# Fitting a minibinder to a DUF2505 protein

A lone phenylalanine stands on a helix of our target, a DUF2505 domain-containing protein from Nevskiales. It is the only aromatic residue in a site built largely from that helix and nearby loops.

Target sequence: MKHASTSRYPAPAEVVMKMFADPAFHTRKLDALGMAGKYEVLEQGVQGDEFFIRIERKVPISLPGMKKGAGESSVAHEERWNTKSRTGKVQVETRGIPVAISCTASVRDEGEGAVVQYDWLIESSLPLVGGTLEKFVVADMNGRAEQETQAGIDQLSNYR

Starting minibinder, 85 residues: MLKKLSEDQRIEFLRSLLRDYRDHPSEKQARAFVKFFESMGYDFDQVIEALEREIALSTDEAEREELKELKGIAERFKRVAEEMQ

Modelled complex:
Amino acid sequence: MKHASTSRYPAPAEVVMKMFADPAFHTRKLDALGMAGKYEVLEQGVQGDEFFIRIERKVPISLPGMKKGAGESSVAHEERWNTKSRTGKVQVETRGIPVAISCTASVRDEGEGAVVQYDWLIESSLPLVGGTLEKFVVADMNGRAEQETQAGIDQLSNYR
Amino acid sequence: MLKKLSEDQRIEFLRSLLRDYRDHPSEKQARAFVKFFESMGYDFDQVIEALEREIALSTDEAEREELKELKGIAERFKRVAEEMQ
């Protein structure tokens, strides 16, 4: 399932890209979203113009029909940014959930601010057409998008 | 993530998962759905009981027939889960 979204930042693309290429931004964002103590940075670095970070998170899962407290799922999040082309890639996997999430992204100037374009691909190993899990994942992503963008906006002063 | 779901939406989510299997059945997909249900902490006996309650409450014959079909799929998943052990 393909899904496109945009996020807008009141800062130039250069500032936004500097923020995205900082490992501290990613951990501060998770802390601001209530994930303090619920993640681990497994790897981070810079190779040439490419920044990368790999984070494991533990999230409770609550779906209809589930036993209460049945599981925390490990979520593996990998993110890469080329700081010269201002393009990125994201991969997200959950253990025990047959869904893989990938994204290509770009950061561009828009007036005095910047726009980030996200092109998501949500793939399930369950039947492809009309997949319930894919729709659920997209709805969850959309429901959290504004809060995640605001957490980034709140950190922009660190990069100006 | 499920804070916005009503009880009806929660039941419809479960029915939608079973319809996904029904629309594309295979042994490979049955094993994939069983692994998913187990990894999320679903109990197949509780799933079957929930569907039985929906059948008993339904006043629409077409809906009731579909619910019986979905219950049969949940029963198949229970058997597949036992075989995977």
């Amino acid at each position: 399932m393909k899904h496109a979204s945009t996020s807008r930042y009141p800062a130039p693309a250069e500032v936004v890209m500097k923020m995205f290429a900082d490992p501290a931004f990613h951990t501060r964002k998770l802390d601001a979203l209530g994930m303090a103590g619920k993640y681990e940075v497994l790897e981070q670095g810079v190779q040439g113009d490419e920044f990368f970070i790999r984070i494991e998170r533990k999230v409770p899962i609550s779906l209809p029909g589930m036993k209460k407290g049945a599981g925390e799922s490990s979520v593996a999040h990998e993110e890469r940014w080329n700081t010269k082309s201002r393009t990125g890639k994201v991969q997200v996997e959950t253990r025990g959930i047959p869904v893989a999430i990938s994204c290509t992204a770009s950061v561009r100037d828009e007036g005095e601010g910047a726009v980030v374009q996200y092109d998501w691909l949500i793939e399930s190993s369950l039947p492809l057409v009309g997949g319930t899990l894919e729709k659920f994942v997209v709805a969850d992503m959309n429901g959290r998008a504004e809060q995640e963008t605001q957490a980034g906006i709140d950190q922009l002063s660190n990069y100006r | 993530m499920l804070k916005k779901l009503s009880e009806d939406q929660r039941i419809e989510f479960l029915r939608s998962l079973l319809r996904d299997y029904r629309d594309h059945p295979s042994e490979k997909q049955a094993r994939a759905f069983v692994k998913f249900f187990e990894s999320m902490g679903y109990d197949f006996d509780q799933v079957i009981e929930a569907l039985e309650r929906e059948i008993a409450l339904s006043t629409d014959e077409a809906e009731r027939e579909e619910l019986k079909e979905l219950k049969g799929i949940a029963e198949r998943f229970k058997r597949v889960a036992e075989e995977m052990q």

Every structure and every change in binding here comes from a model, with nothing measured at the bench. Each design is compared with its parent, the best design so far. The first parent is the starting sequence, which the model cannot place reliably on the target.

Design 1. Binder methionine 1 goes to leucine and alanine 32 to phenylalanine, and predicted binding is greatly improved. Phe32, on the binder's second helix, lies against target Pro127, Leu128 and Val129, while Leu1 finds no lasting partner. A large ring covering this hydrophobic patch is the likelier explanation, though the substitutions are not tested separately. Both carry forward.

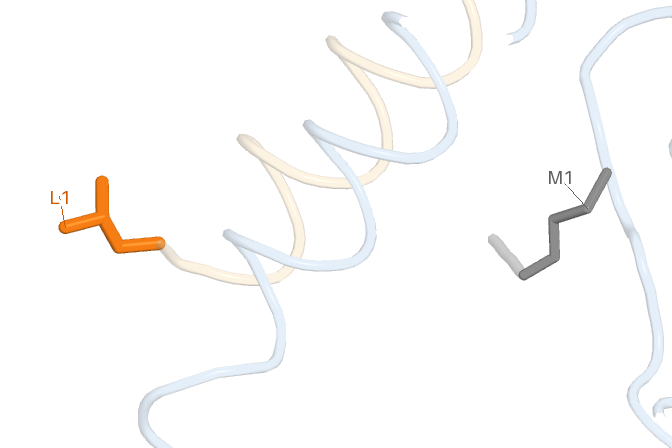
Methionine 1 to leucine, with the old binder laid onto the new pose and no target residue near enough to draw; close-ups show old side chains gray, new ones orange and target residues blue. Here and below, any dashes link polar atoms that lie close in one sampled model; the description keeps to bonds found in a majority of the models.

Design 2. Changing phenylalanine 33 to leucine makes the binder far less likely to bind, by the model. The parent's Phe33 reaches from the second helix to target Leu128 and Val129, and with leucine the complex becomes uncertain. Hydrophobicity alone seems insufficient without the ring's broad surface.

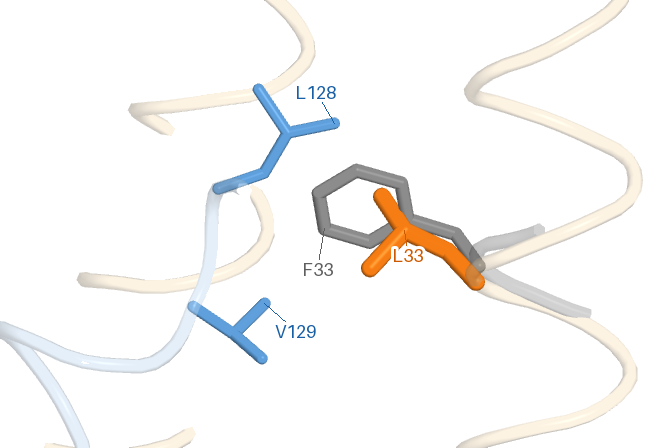
Phenylalanine 33 to leucine, laid onto the parent's pose beside target Leu128 and Val129.

Design 3. Phenylalanine 32 to leucine comes out far behind in the prediction. Leu32 loses the ring's hold on target Pro127, Leu128 and Val129. The binder's N-terminus picks up contacts with target Ile97 and Asp140, but these apparently cannot make up for the uncovered patch.

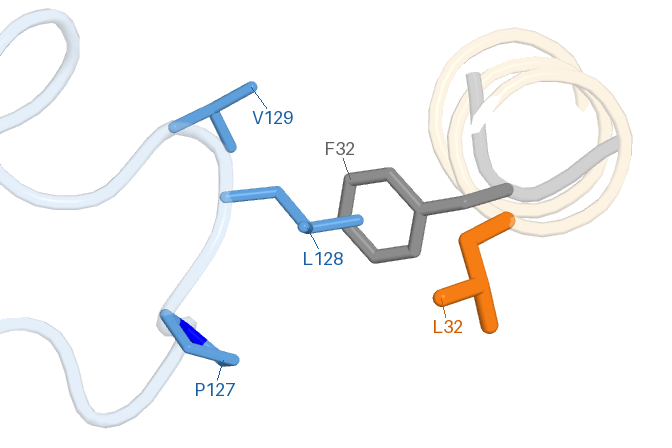
Phenylalanine 32 to leucine, with target Pro127, Leu128 and Val129.

Design 4. With aspartate 43 changed to threonine, predicted binding is sharply reduced. Asp43, in the loop after the binder's second helix, rests against target Lys67 and forms a backbone-to-backbone hydrogen bond with target Gly65. The variant has no dependable placement. Threonine branches close to the main chain and may disfavor the shape that this pairing needs.

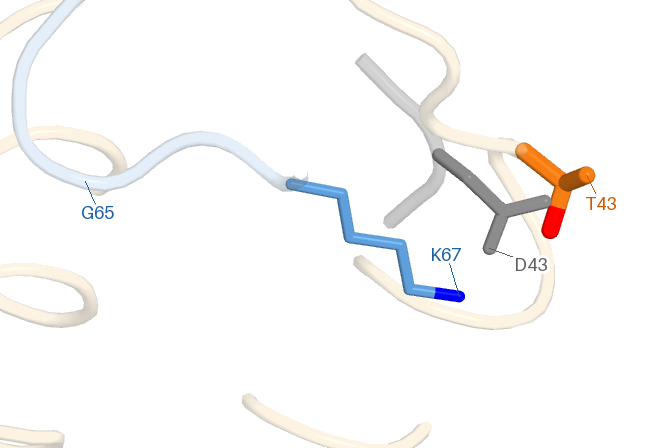
Aspartate 43 to threonine, with target Gly65 and Lys67.

Design 5. Tyrosine 42 to tryptophan leaves the design much less likely to bind, by the model. In the same binder loop, Tyr42 nestles against target Gly65 and Met66. With tryptophan the model finds no convincing arrangement, perhaps because the double ring is too bulky to fit between the loops.

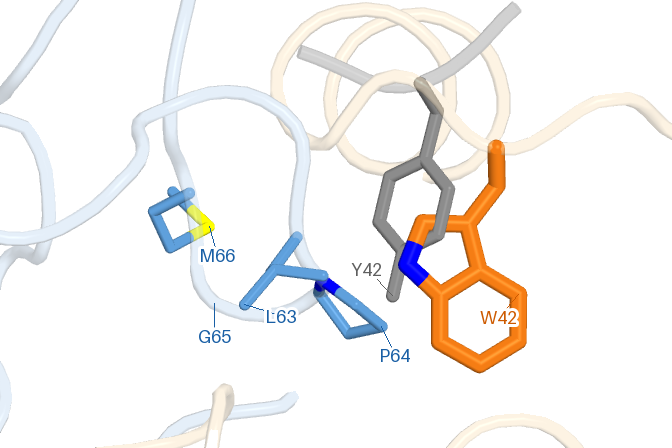
Tyrosine 42 to tryptophan, with target Leu63, Pro64, Gly65 and Met66.

Design 6. Arginine 10 to aspartate and tyrosine 42 to alanine together reduce predicted binding greatly. The parent lays Arg10, on its first helix, against target Leu63 and Pro64, with Tyr42 further along that target loop. Both replacements are shorter, and the docking becomes uncertain. Lost coverage of the loop is a plausible cause, but either substitution could be responsible.

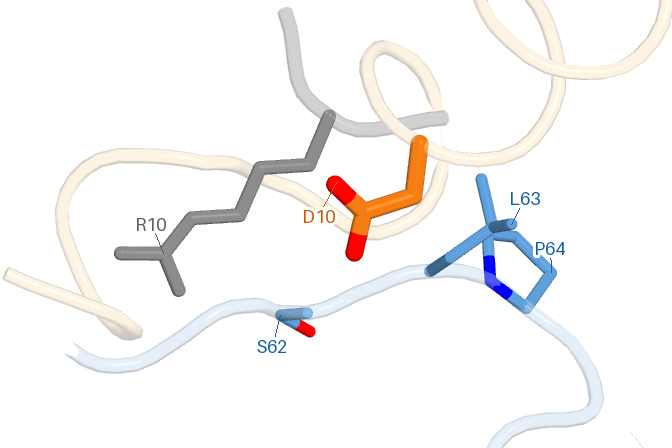
Arginine 10 to aspartate, with target Ser62, Leu63 and Pro64.

Design 7. Aspartate 20 to alanine comes out behind in the prediction. Asp20, on the first helix, hydrogen-bonds to target Thr132. Alanine's methyl group cannot do that and only grazes target Leu128, which also slips away from binder Phe32. The polar bond may help align the hydrophobic contacts nearby.

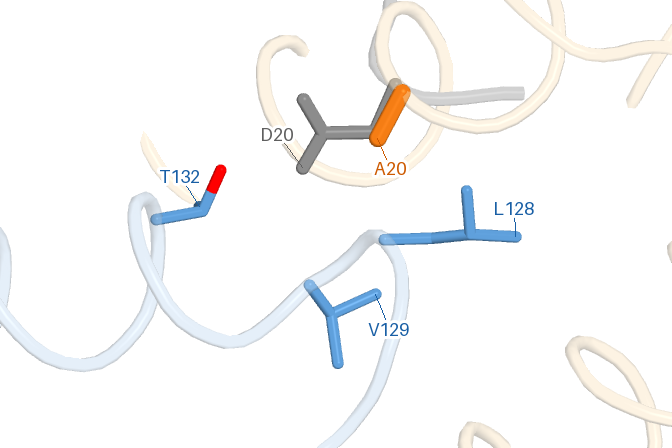
Aspartate 20 to alanine, with target Leu128, Val129 and Thr132.

Design 8. Phenylalanine 13 goes to leucine and methionine 40 to alanine, and predicted binding falls steeply. In the parent, Phe13 on the first helix bridges target Leu63, Thr132, Leu133 and Phe136, while Met40 on the second meets target Met66. The variant cannot be placed with confidence. Both substitutions remove hydrophobic surface, and this design cannot separate their effects.

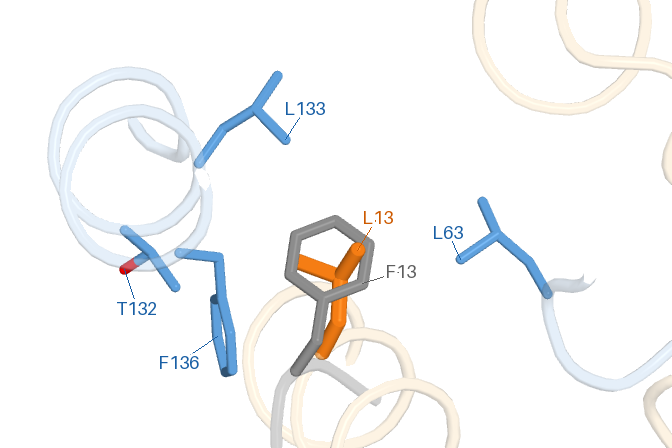
Phenylalanine 13 to leucine, with target Leu63, Thr132, Leu133 and Phe136.

Design 9. Changing glutamine 29 to asparagine makes the binder more likely to bind, by the model. This second-helix position touches target Leu128 before and after, so the contacts do not explain the gain, though the shorter amide may fit more neatly. This design becomes the parent.

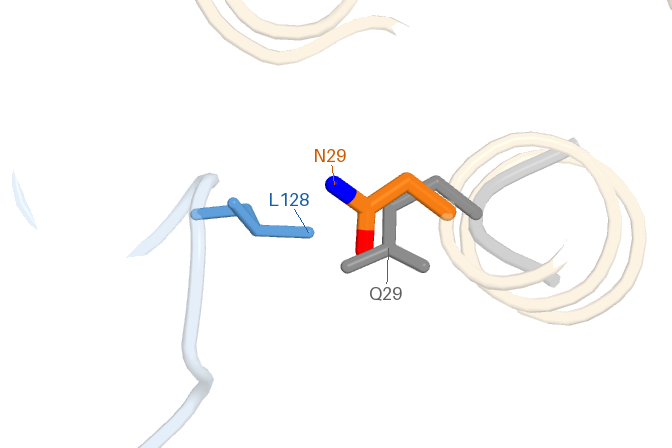
Glutamine 29 to asparagine, with target Leu128.

Design 10. With serine 16 changed to tyrosine, predicted binding is reduced. Ser16, on the first helix, only brushes target Thr132, whereas tyrosine hydrogen-bonds to target Lys135 and leans on Phe136. These additions look favorable and leave the loss unexplained: more contact need not mean a better prediction.

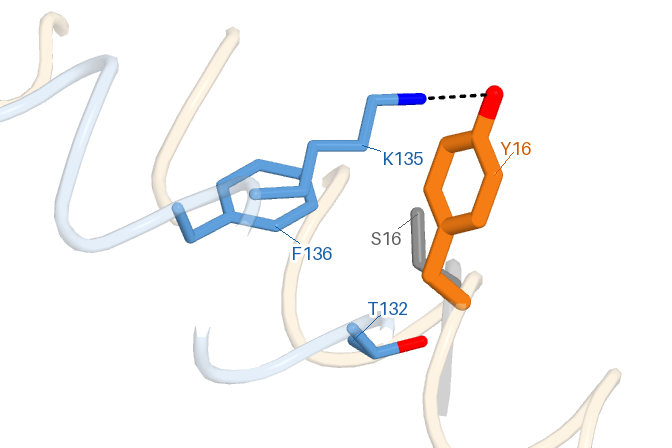
Serine 16 to tyrosine, with target Thr132, Lys135 and Phe136.

Design 11. Phenylalanine 13 to leucine, now alone, leaves predicted binding essentially unchanged. Leu13 keeps target Phe136 but gives up Leu63, Thr132 and Leu133, so a smaller hydrophobic residue appears adequate. That casts suspicion on methionine 40 to alanine in design 8, although the parents differ and the pair may have acted together. The parent keeps Phe13.

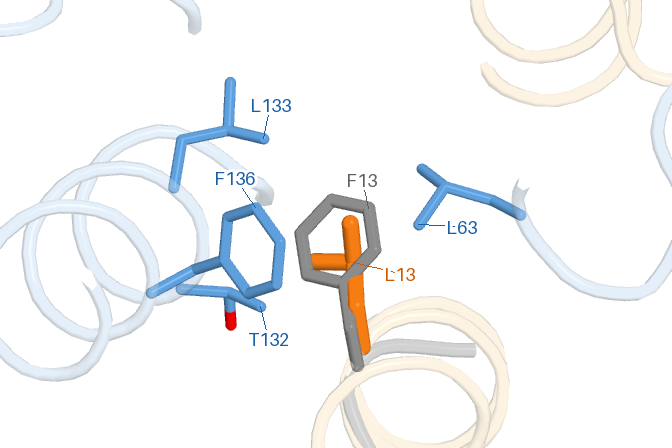
Phenylalanine 13 to leucine, beside target Leu63, Thr132, Leu133 and Phe136.

Design 12. Asparagine 29 to methionine comes out far behind in the prediction. Met29 still meets target Leu128, but binder Phe32 no longer does, and binder Arg10 gains a hydrogen bond to the backbone of target Ser62. The long hydrophobic side chain may compete with Phe32 for the same leucine.

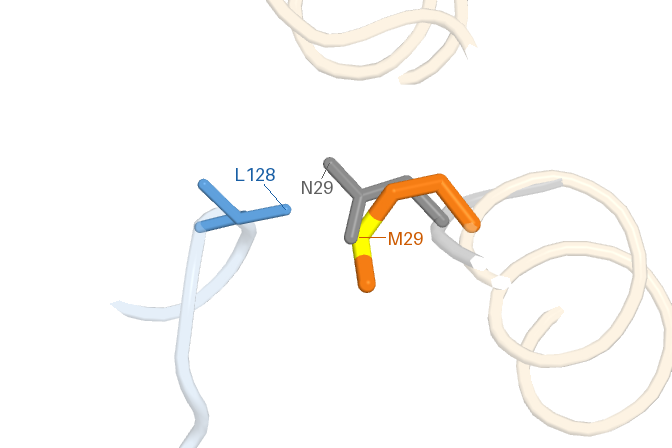
Asparagine 29 to methionine, with target Leu128.

Design 13. Changing aspartate 43 to glutamine leaves the design about as likely to bind, by the model. Gln43 preserves the backbone bond to target Gly65 and the contact with Lys67, though binder Met40 parts from target Met66 and binder Gly41 loses its backbone bond to Lys67. The negative charge seems dispensable, consistent with threonine's problem being shape. The parent keeps Asp43.

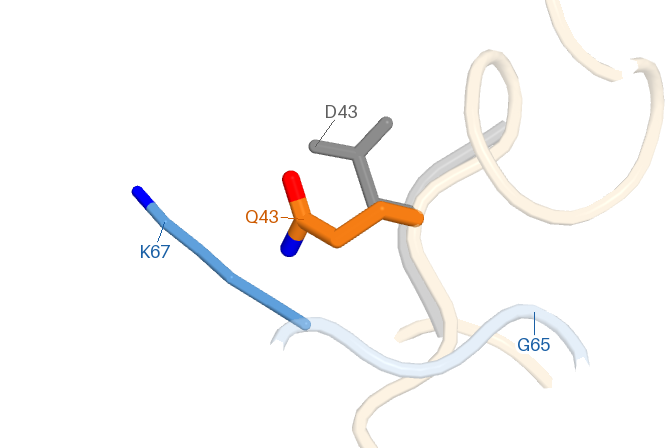
Aspartate 43 to glutamine, with target Gly65 and Lys67.

Design 14. Phenylalanine 13 goes to methionine and phenylalanine 36 to leucine, and predicted binding is greatly reduced. Met13 retains only target Phe136. On the second helix, Phe36 spans target Leu126, Val129 and Leu133, while Leu36 reaches just Val129. Binder Met40 also loses target Met66, as new contacts form with target Val137 and Ser62. Since position 13 tolerates leucine, the missing Phe36 ring is the stronger suspect, though it is not isolated.

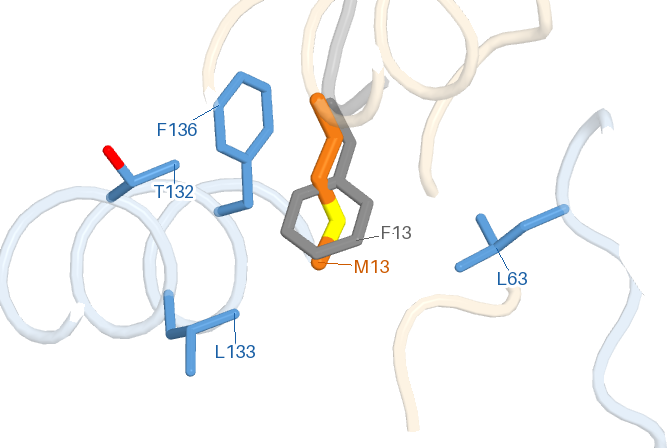
Phenylalanine 13 to methionine, with target Leu63, Thr132, Leu133 and Phe136.

Design 15. Leucine 1 to tryptophan with valine 47 to tyrosine lands far behind in the prediction. Trp1 keeps this parent's backbone hydrogen bond to target Arg144 and adds contact with Val137. On the third helix, Val47 sits snugly on target Gly65, whereas Tyr47 merely skims Pro64 and Gly65. Binder Leu14 and Tyr42 gain contacts along that target loop while Met40 loses its own. Tyrosine may shift the loop's seating, but tryptophan could also contribute.

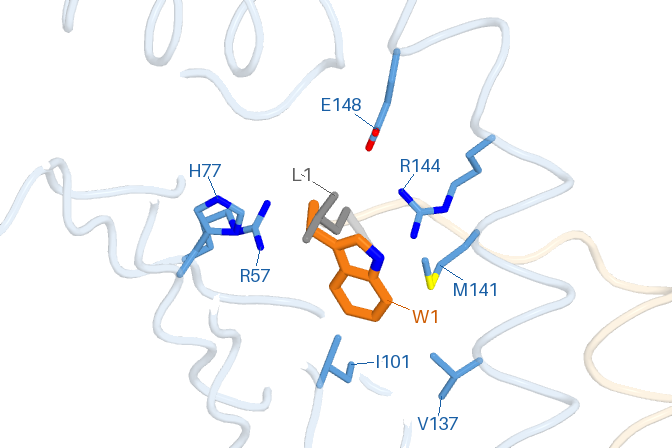
Leucine 1 to tryptophan, with target residues including Val137, Met141 and Arg144.

Design 16. Changing asparagine 29 to glutamate and phenylalanine 32 to methionine makes binding much less likely, by the model. Both parent residues touch target Leu128, and the variant has no trustworthy docking. A charge beside the hydrophobic patch, the missing ring, or both could account for this.

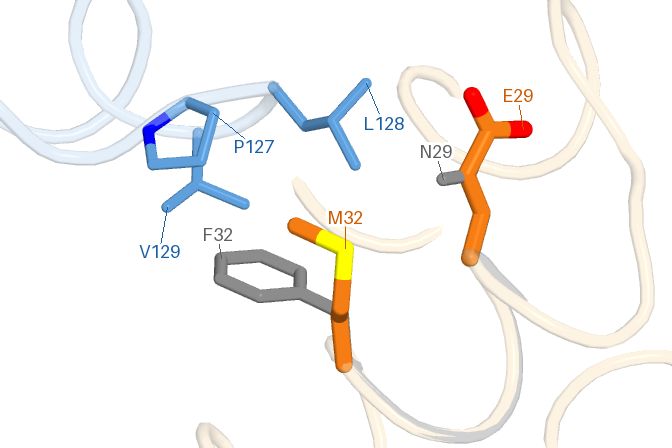
Asparagine 29 to glutamate and phenylalanine 32 to methionine, laid onto the parent's pose beside target Pro127, Leu128 and Val129.

Design 17. With lysine 4 changed to glycine, predicted binding is improved. Lys4, in the N-terminal loop, makes only glancing contact with target Asp140 and Arg144, while Gly4 hydrogen-bonds to Asp140 through its backbone. Glycine's flexibility may let the chain curl around the carboxylate, and removing a positive charge near Arg144 may also help. The substitution is kept.

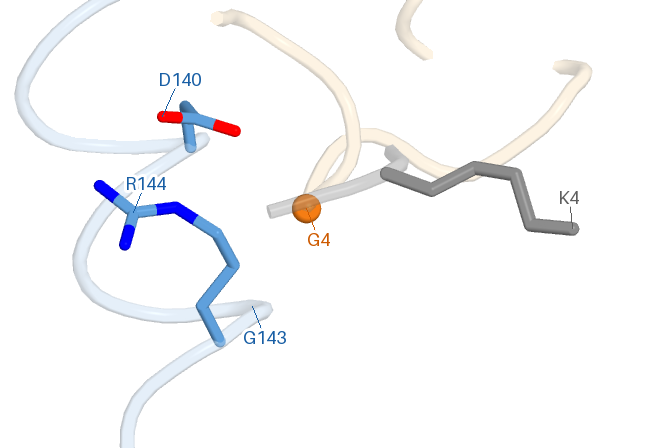
Lysine 4 to glycine, with the old binder laid onto the new pose beside target Asp140, Gly143 and Arg144.

Design 17 is the best overall, far ahead of the start in the prediction and with a confidently modelled interface. It carries Leu1, Gly4, Asn29 and Phe32.

Final sequence: LLKGLSEDQRIEFLRSLLRDYRDHPSEKNARFFVKFFESMGYDFDQVIEALEREIALSTDEAEREELKELKGIAERFKRVAEEMQ

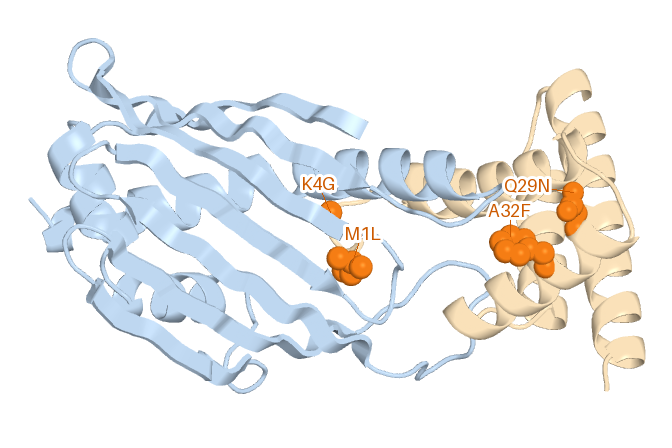
The final complex, with the target pale blue, the binder pale orange and side chains that differ from the start as orange spheres.

What does this target want? The predictions favor aromatic rings over its hydrophobic stretch from Leu126 to Leu133: phenylalanine at binder positions 32 and 33, and probably 36. Beside them, they prefer a short amide at 29 and an aspartate at 20 to hydrogen-bond with target Thr132. Binder position 13, facing target Phe136, accepts phenylalanine or leucine.

Along the target loop from Leu63 to Lys67, they favor binder Tyr42 and backbone pairing through aspartate or glutamine at 43. Binder Arg10, Met40 and Val47 look worth keeping, though each is changed only in a pair. Near target Asp140, glycine is preferred to lysine at binder position 4. By the model, the substitutions to avoid are leucine at 32 or 33, alanine at 20, threonine at 43, and the larger tyrosine at 16, methionine at 29 and tryptophan at 42.